Scientist: How does a small helical binder cover a surface where greasy side chains lie among charged ones? Burying the first sheds water favorably, while burying the second can be costly. The target is GTP cyclohydrolase 1 from Coxiella burnetii.

Target sequence: MSNTIADHVKAILIALGEDPNREGLRDTPKRYEKALEHLTKGYHEKLPSVVKKAVFQSGMDEMVILKDIELYSLCEHHLLPFIGRCHVAYLPSGKIIGISKLARIVDMFAKRLQVQENLTKQIAEAILTATEAKGVGVIIEAKHLCMMMRGVEKQNSEMTTSVMLGTFRKDDRTRSEFLSLIRK

Starting minibinder: MTAEERMIKFYDAFFKDKSEETREAARRLIRKAYKLKMSESFLLMMFLALMLMGAIKGPEGERNLNRLIALLEKEAEEIANQ

Co-folded model of the target and the binder:
């Protein structure tokens, strides 16, 4: 057996009792490989490469916030998706980062096998490192498809996780401002 | 054939152990995702989730698959309205 993801997917189809040579499945192993590689491409990215030269000197001393960043990740327990949104904010200390890079930092960590709590912490620490901010706040709200396999009756439930660093942890006013700005 | 038509054809065949009602629900979801121009990440995640949940045989597996289809329709609509 070859070691490619596509070859292993073909073996999974056979184990499920399917005929991998039928018309609808002939290309499936390769399509699945492409999808899985896309959804796990964060393993091949590093923070400096994602941020590059998009950190600028700035006198900005108010909160920078990007909310409702789309989040697509895979739960490491069952390899099933969790889907939601990520809200990020930081209080600059001489530097700002390009807004598109905040979303790319989120994607770098989300596109892995993940635990939502660890994902939230990894994003917050990466933003702090990249911006050298006075503080960072990150909140993730997501629905976990793996709960359907466990027979949980409340499929509409969202899991919320929060990480507050620096001034976001120490200063109630900063934290309250962030929470107020992400509310709808 | 378009990507939408290929995905529908794939799941029609993959779900042959499911009811016609379930197959039609899957077609409806796939058409909606392409109509709403959902991102590559959403489409690939939908493909993965449908395959993994749809592989479970029997009435319990079919009920869970239908719940997944409904969830994905709702998420697609919510994302498109942002």
């Amino acid at each position: 057996m070859s070691n490619t993801i596509a070859d292993h997917v073909k073996a999974i189809l056979i184990a499920l009792g399917e005929d991998p040579n039928r018309e609808g499945l002939r290309d499936t192993p390769k399509r699945y490989e492409k999808a899985l590689e896309h959804l796990t491409k964060g393993y091949h990215e590093k923070l400096p490469s994602v941020v590059k030269k998009a950190v600028f000197q700035s006198g900005m001393d108010e909160m920078v916030i990007l909310k409702d960043i789309e989040l697509y990740s895979l739960c490491e327990h069952h390899l099933l998706p969790f889907i939601g949104r990520c809200h990020v904010a930081y209080l600059p200390s001489g530097k700002i980062i390009g807004i598109s890079k905040l979303a790319r930092i989120v994607d770098m960590f989300a596109k892995r096998l993940q635990v939502q709590e660890n994902l939230t912490k990894q994003i917050a620490e990466a933003i702090l490192t990249a911006t050298e901010a006075k503080g960072v706040g990150v909140i993730i709200e997501a629905k976990h498809l793996c709960m359907m396999m466990r027979g949980v009756e409340k499929q509409n439930s969202e899991m919320t996780t929060s990480v507050m660093l620096g001034t976001f942890r120490k200063d109630d006013r900063t934290r309250s401002e962030f929470l107020s700005l992400i509310r709808k | 054939m378009t990507a939408e038509e290929r995905m529908i054809k794939f799941y029609d065949a993959f779900f042959k152990d499911k009811s016609e009602e379930t197959r039609e629900a899957a077609r409806r979801l796939i058409r909606k995702a392409y109509k709403l121009k959902m991102s590559e990440s959403f489409l690939l995640m939908m493909f993965l989730a449908l395959m993994l949940m749809g592989a479970i045989k029997g009435p319990e597996g079919e009920r869970n698959l239908n719940r997944l289809i409904a969830l994905l329709e709702k998420e697609a609509e919510e994302i498109a309205n942002q």

Colleague: Every structure and effect here is a prediction, with no binding measurement behind it. At the start, the binder's helix 3 lies across target Y32, H38, L39, Y72 and P81. Helix 1 meets target L25 and T28, and helix 4 reaches target K143, L145 and M148.

Scientist: What does K57G do, in a binder loop?

Colleague: It gives a comparable predicted binder. Neither lysine nor glycine holds a lasting contact with the target here. The starting design remains the reference, the best so far, on which each mutation is made.

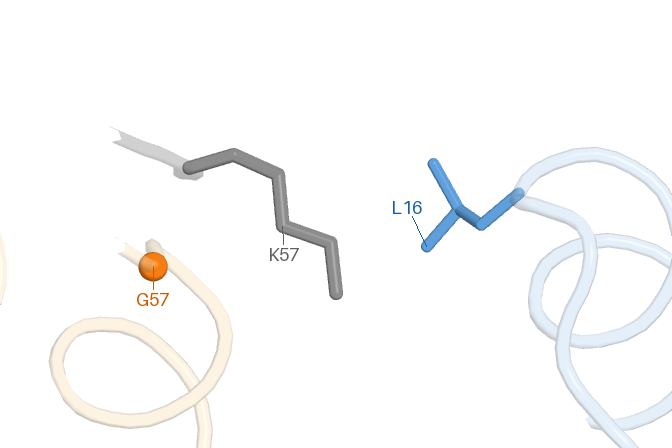
K57G near target L16, with the old side chain gray, the new one orange and target residues blue. Here and below, any dashes link polar atoms that lie close in one sampled model; only those that persist from model to model count as bonds in the text.

Scientist: And L44Y, on helix 3?

Colleague: This design is a better predicted binder and becomes the reference. Leucine rests against target A35 and H38; tyrosine keeps both and reaches K34. The broader ring probably covers more of that target helix, though binder M45 and R67 lose their respective contacts with target I83 and M148.

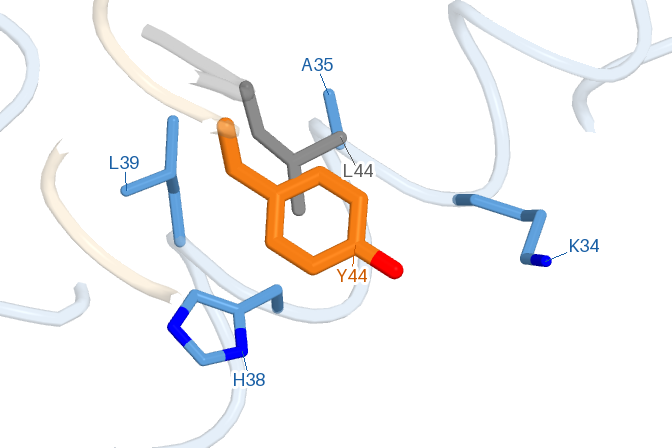
L44Y beside target K34, A35, H38 and L39.

Scientist: What about K74S, on helix 4?

Colleague: Predicted binding is about the same, so K74 stays. Serine removes a positive charge close to target K143 but makes no steady contact itself. That repulsion may cost little between flexible lysines.

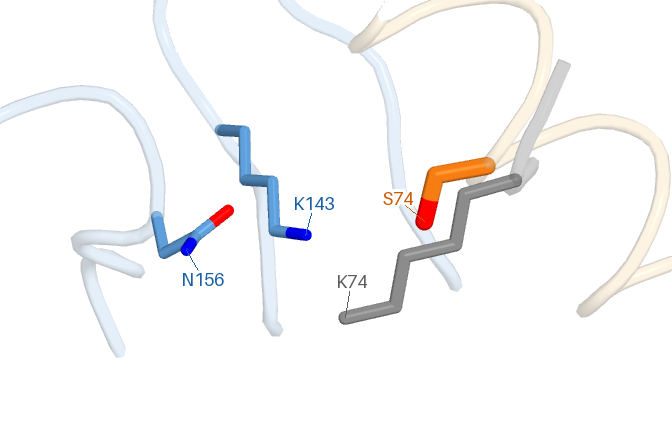
K74S with target K143 and N156.

Scientist: How does the loop mutation S39Y fare?

Colleague: It makes a poorer predicted binder and is dropped. Serine grazes target E70 and Y72, and tyrosine only E70, while binder F14 gains target T28. These small shifts do not clearly explain the loss. Serine may suit the turn into helix 3 better.

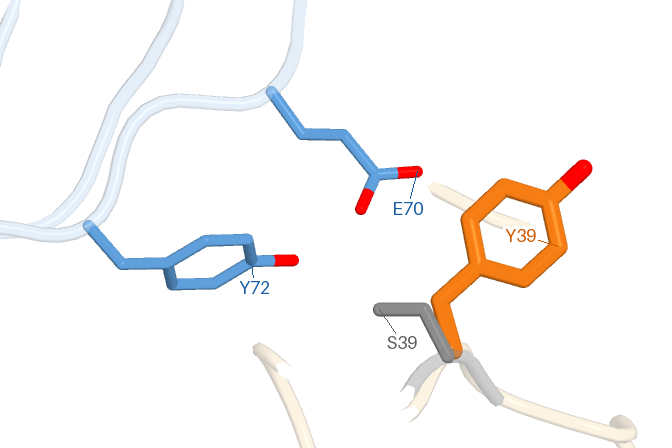
S39Y with target E70 and Y72.

Scientist: And M45I, within helix 3?

Colleague: The result is a poorer predicted binder, so M45 stays. Both side chains touch target L39, Y72 and P81, but isoleucine trades S73 for I83, and binder S41 loses its hydrogen bond to target K111. Flexible methionine plausibly fits where a chain branched near the backbone disturbs its neighbors.

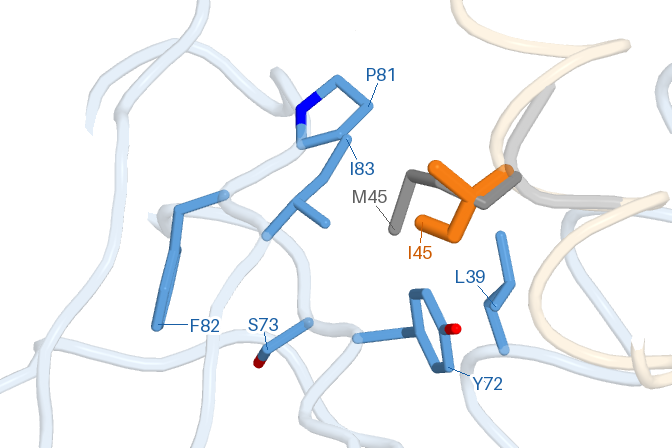
M45I among target L39, Y72, S73, P81 and I83.

Scientist: What happens with Q82N, at the binder's C-terminus?

Colleague: It is an equivalent predicted binder, and the reference stands. Glutamine lies against target D68, whereas the shorter asparagine only brushes D68 and K184. Binder K74 gains a hydrogen bond to target N156, with no evident net benefit.

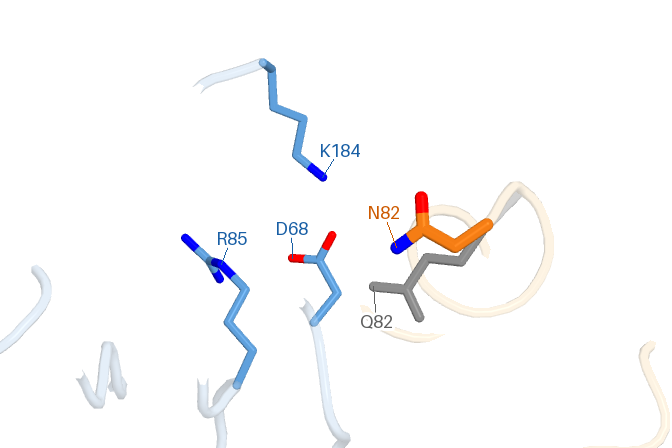
Q82N near target D68, R85 and K184.

Scientist: What of L48H, on helix 3?

Colleague: That is a poorer predicted binder, so leucine is retained. Leucine nestles against target Y32 and L39. Histidine keeps these, adds P81, and hydrogen-bonds to Y32 and the L79 backbone. Other contacts shift, with binder M45 losing target L39 and S73. The new bonds probably fail to repay stripping water from a polar ring in a greasy pocket.

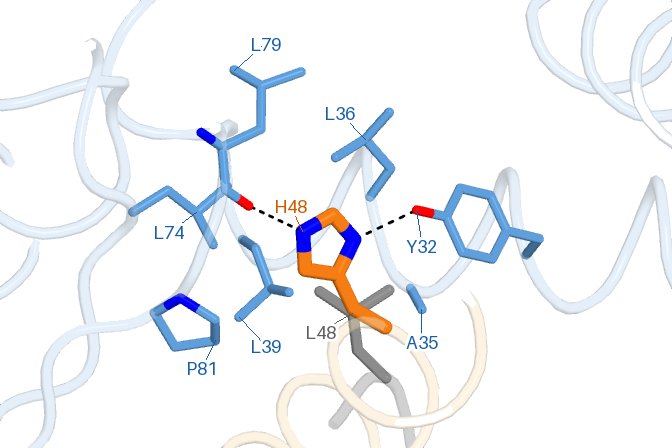
L48H among target Y32, L36, L39, L74, L79 and P81.

Scientist: And R67I, on helix 4?

Colleague: The prediction hardly moves, and R67 remains. Arginine skims target M148, G151, V152 and Q155, while isoleucine settles on M148. A firmer local contact seems to be worth about as much as the looser spread.

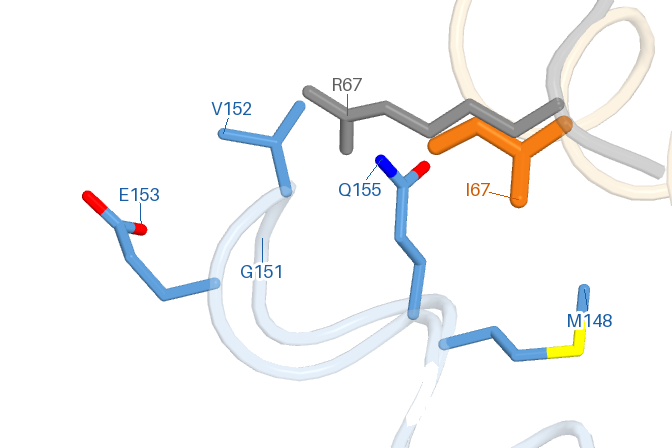
R67I beside target M148, G151, V152 and Q155.

Scientist: What does R6E do, on helix 1?

Colleague: It yields a better predicted binder, the new reference. Arginine sits near target R31, positive against positive, whereas glutamate forms a salt bridge with it. Turning repulsion into attraction is the likely reason. Binder F14 also gains contact with target T28, and binder M51 with R31.

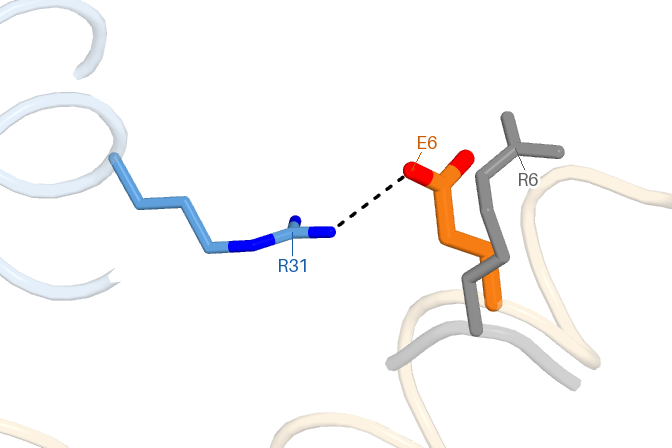
R6E with target R31.

Scientist: How about F47D, on helix 3?

Colleague: This is a better predicted binder and is carried forward. Phenylalanine has no stable target partner, but aspartate lies against target R31 and pairs with its charge. Binder L48 also reaches target L36. An acid apparently suits this arginine's surroundings better than an unused aromatic ring.

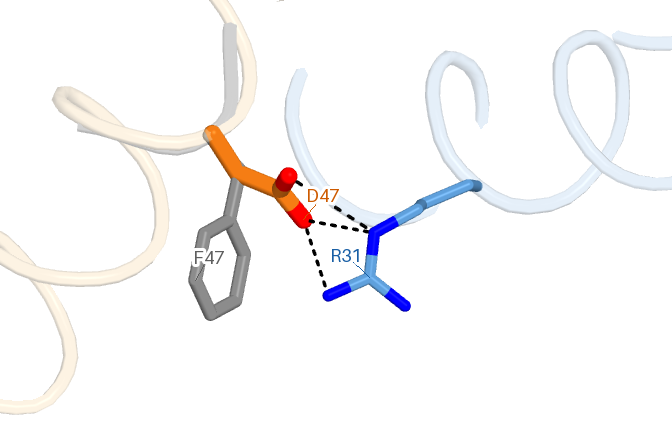
F47D with target R31.

Scientist: And K16S, in the loop after helix 1?

Colleague: It is a similar predicted binder, so K16 is kept. The salt bridge to target E23 disappears, leaving serine in faint contact with R22. Water may compete well enough to make that bridge dispensable.

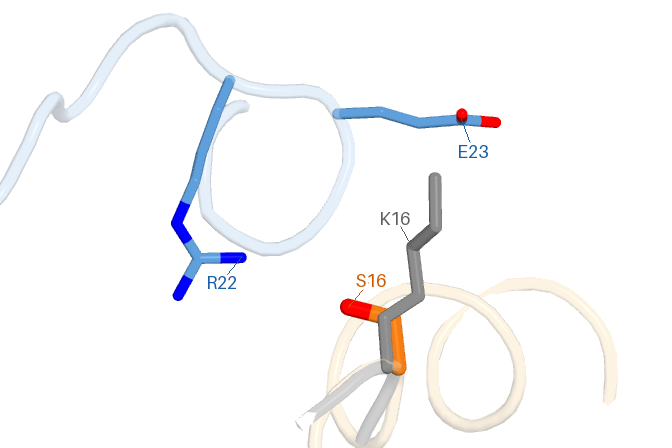
K16S near target R22 and E23.

Scientist: What comes of A55L, on helix 3?

Colleague: A better predicted binder results, and it takes over as the reference. Alanine makes no persistent contact, while leucine reaches target L13, probably extending the buried nonpolar surface. Along the same helix, L48 gains target L74 and A49 gains target P81.

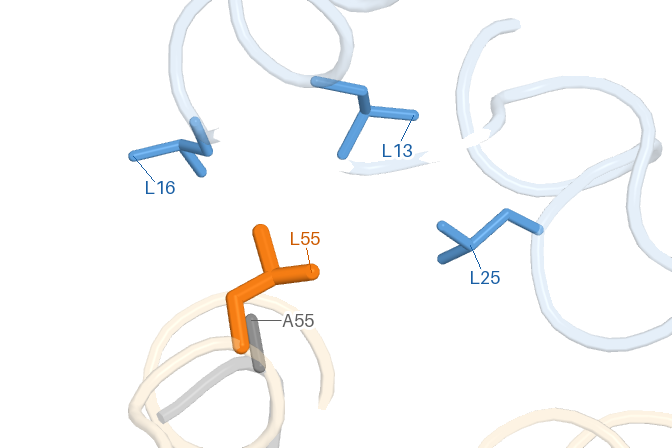
A55L with target L13, L16 and L25.

Scientist: And F42I, near that helix's other end?

Colleague: Isoleucine makes a poorer predicted binder, so F42 stays. Phenylalanine spans target Y72 and I83, but isoleucine reaches only Y72. Binder A49 also leaves target P81, and helix 4 loses contacts at target K143 and N156. The ring's reach may help seat both helices.

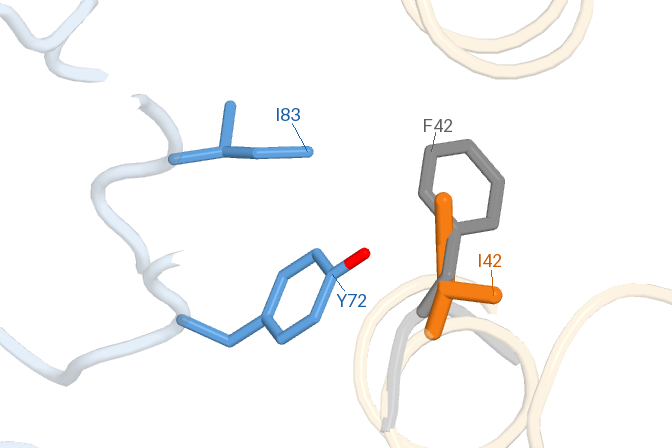
F42I beside target Y72 and I83.

Scientist: What does E75T do, on helix 4?

Colleague: Predicted binding is essentially unchanged, as is the reference. Threonine keeps contact with target I83 but gives up glutamate's salt bridge to K143. Binder E78 pairs with that lysine instead, which may compensate.

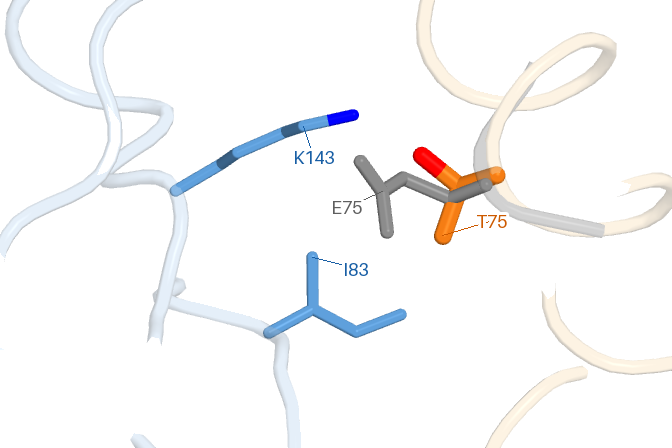
E75T with target I83 and K143.

Scientist: And Y44K, on helix 3?

Colleague: It is about as good a predicted binder, and Y44 stays. Lysine loses target K34 but still lies along A35 and H38. So the K34 contact alone is unlikely to explain tyrosine's advantage over leucine; a long side chain with a polar tip may be what suits this spot.

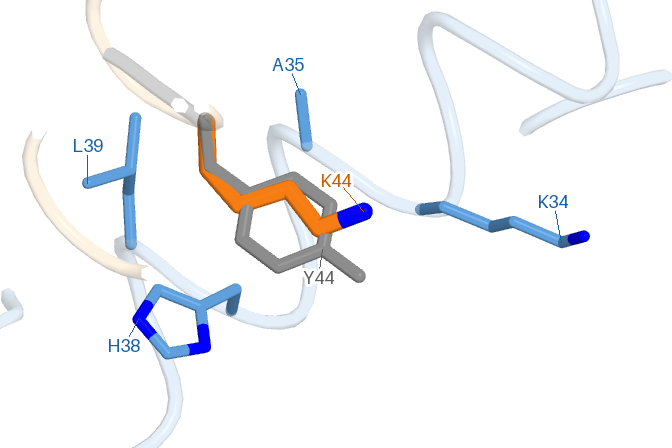
Y44K beside target K34, A35, H38 and L39.

Scientist: Which design is best overall?

Colleague: The one carrying R6E+L44Y+F47D+A55L, a far better predicted binder than the start.

Its sequence: MTAEEEMIKFYDAFFKDKSEETREAARRLIRKAYKLKMSESFLYMMDLALMLMGLIKGPEGERNLNRLIALLEKEAEEIANQ

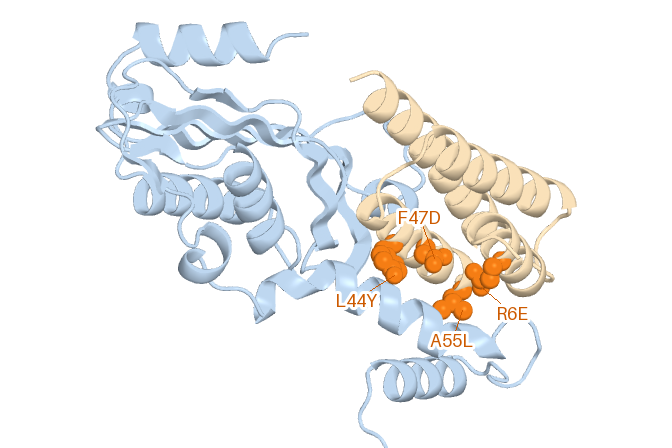
The final complex, with the target pale blue, the binder pale orange and the side chains of R6E+L44Y+F47D+A55L as orange spheres.

Scientist: What does this target want from a binder?

Colleague: The predictions favor a nonpolar face on helix 3: aromatic F42 across target Y72 and I83, flexible M45 against target L39 and P81, L48 beside target Y32, and a leucine at 55 to reach target L13. Around that face, they favor acids at binder positions 6 and 47 for target R31, and tyrosine or lysine at 44 over target A35 and H38.

Binder positions 16, 57, 67, 74, 75 and 82 each tolerate the one substitution tried, so not every charge pair matters equally. The predictions argue against a positive charge facing target R31, tyrosine at binder position 39, isoleucine at 42 or 45, and histidine at 48, even though it adds hydrogen bonds.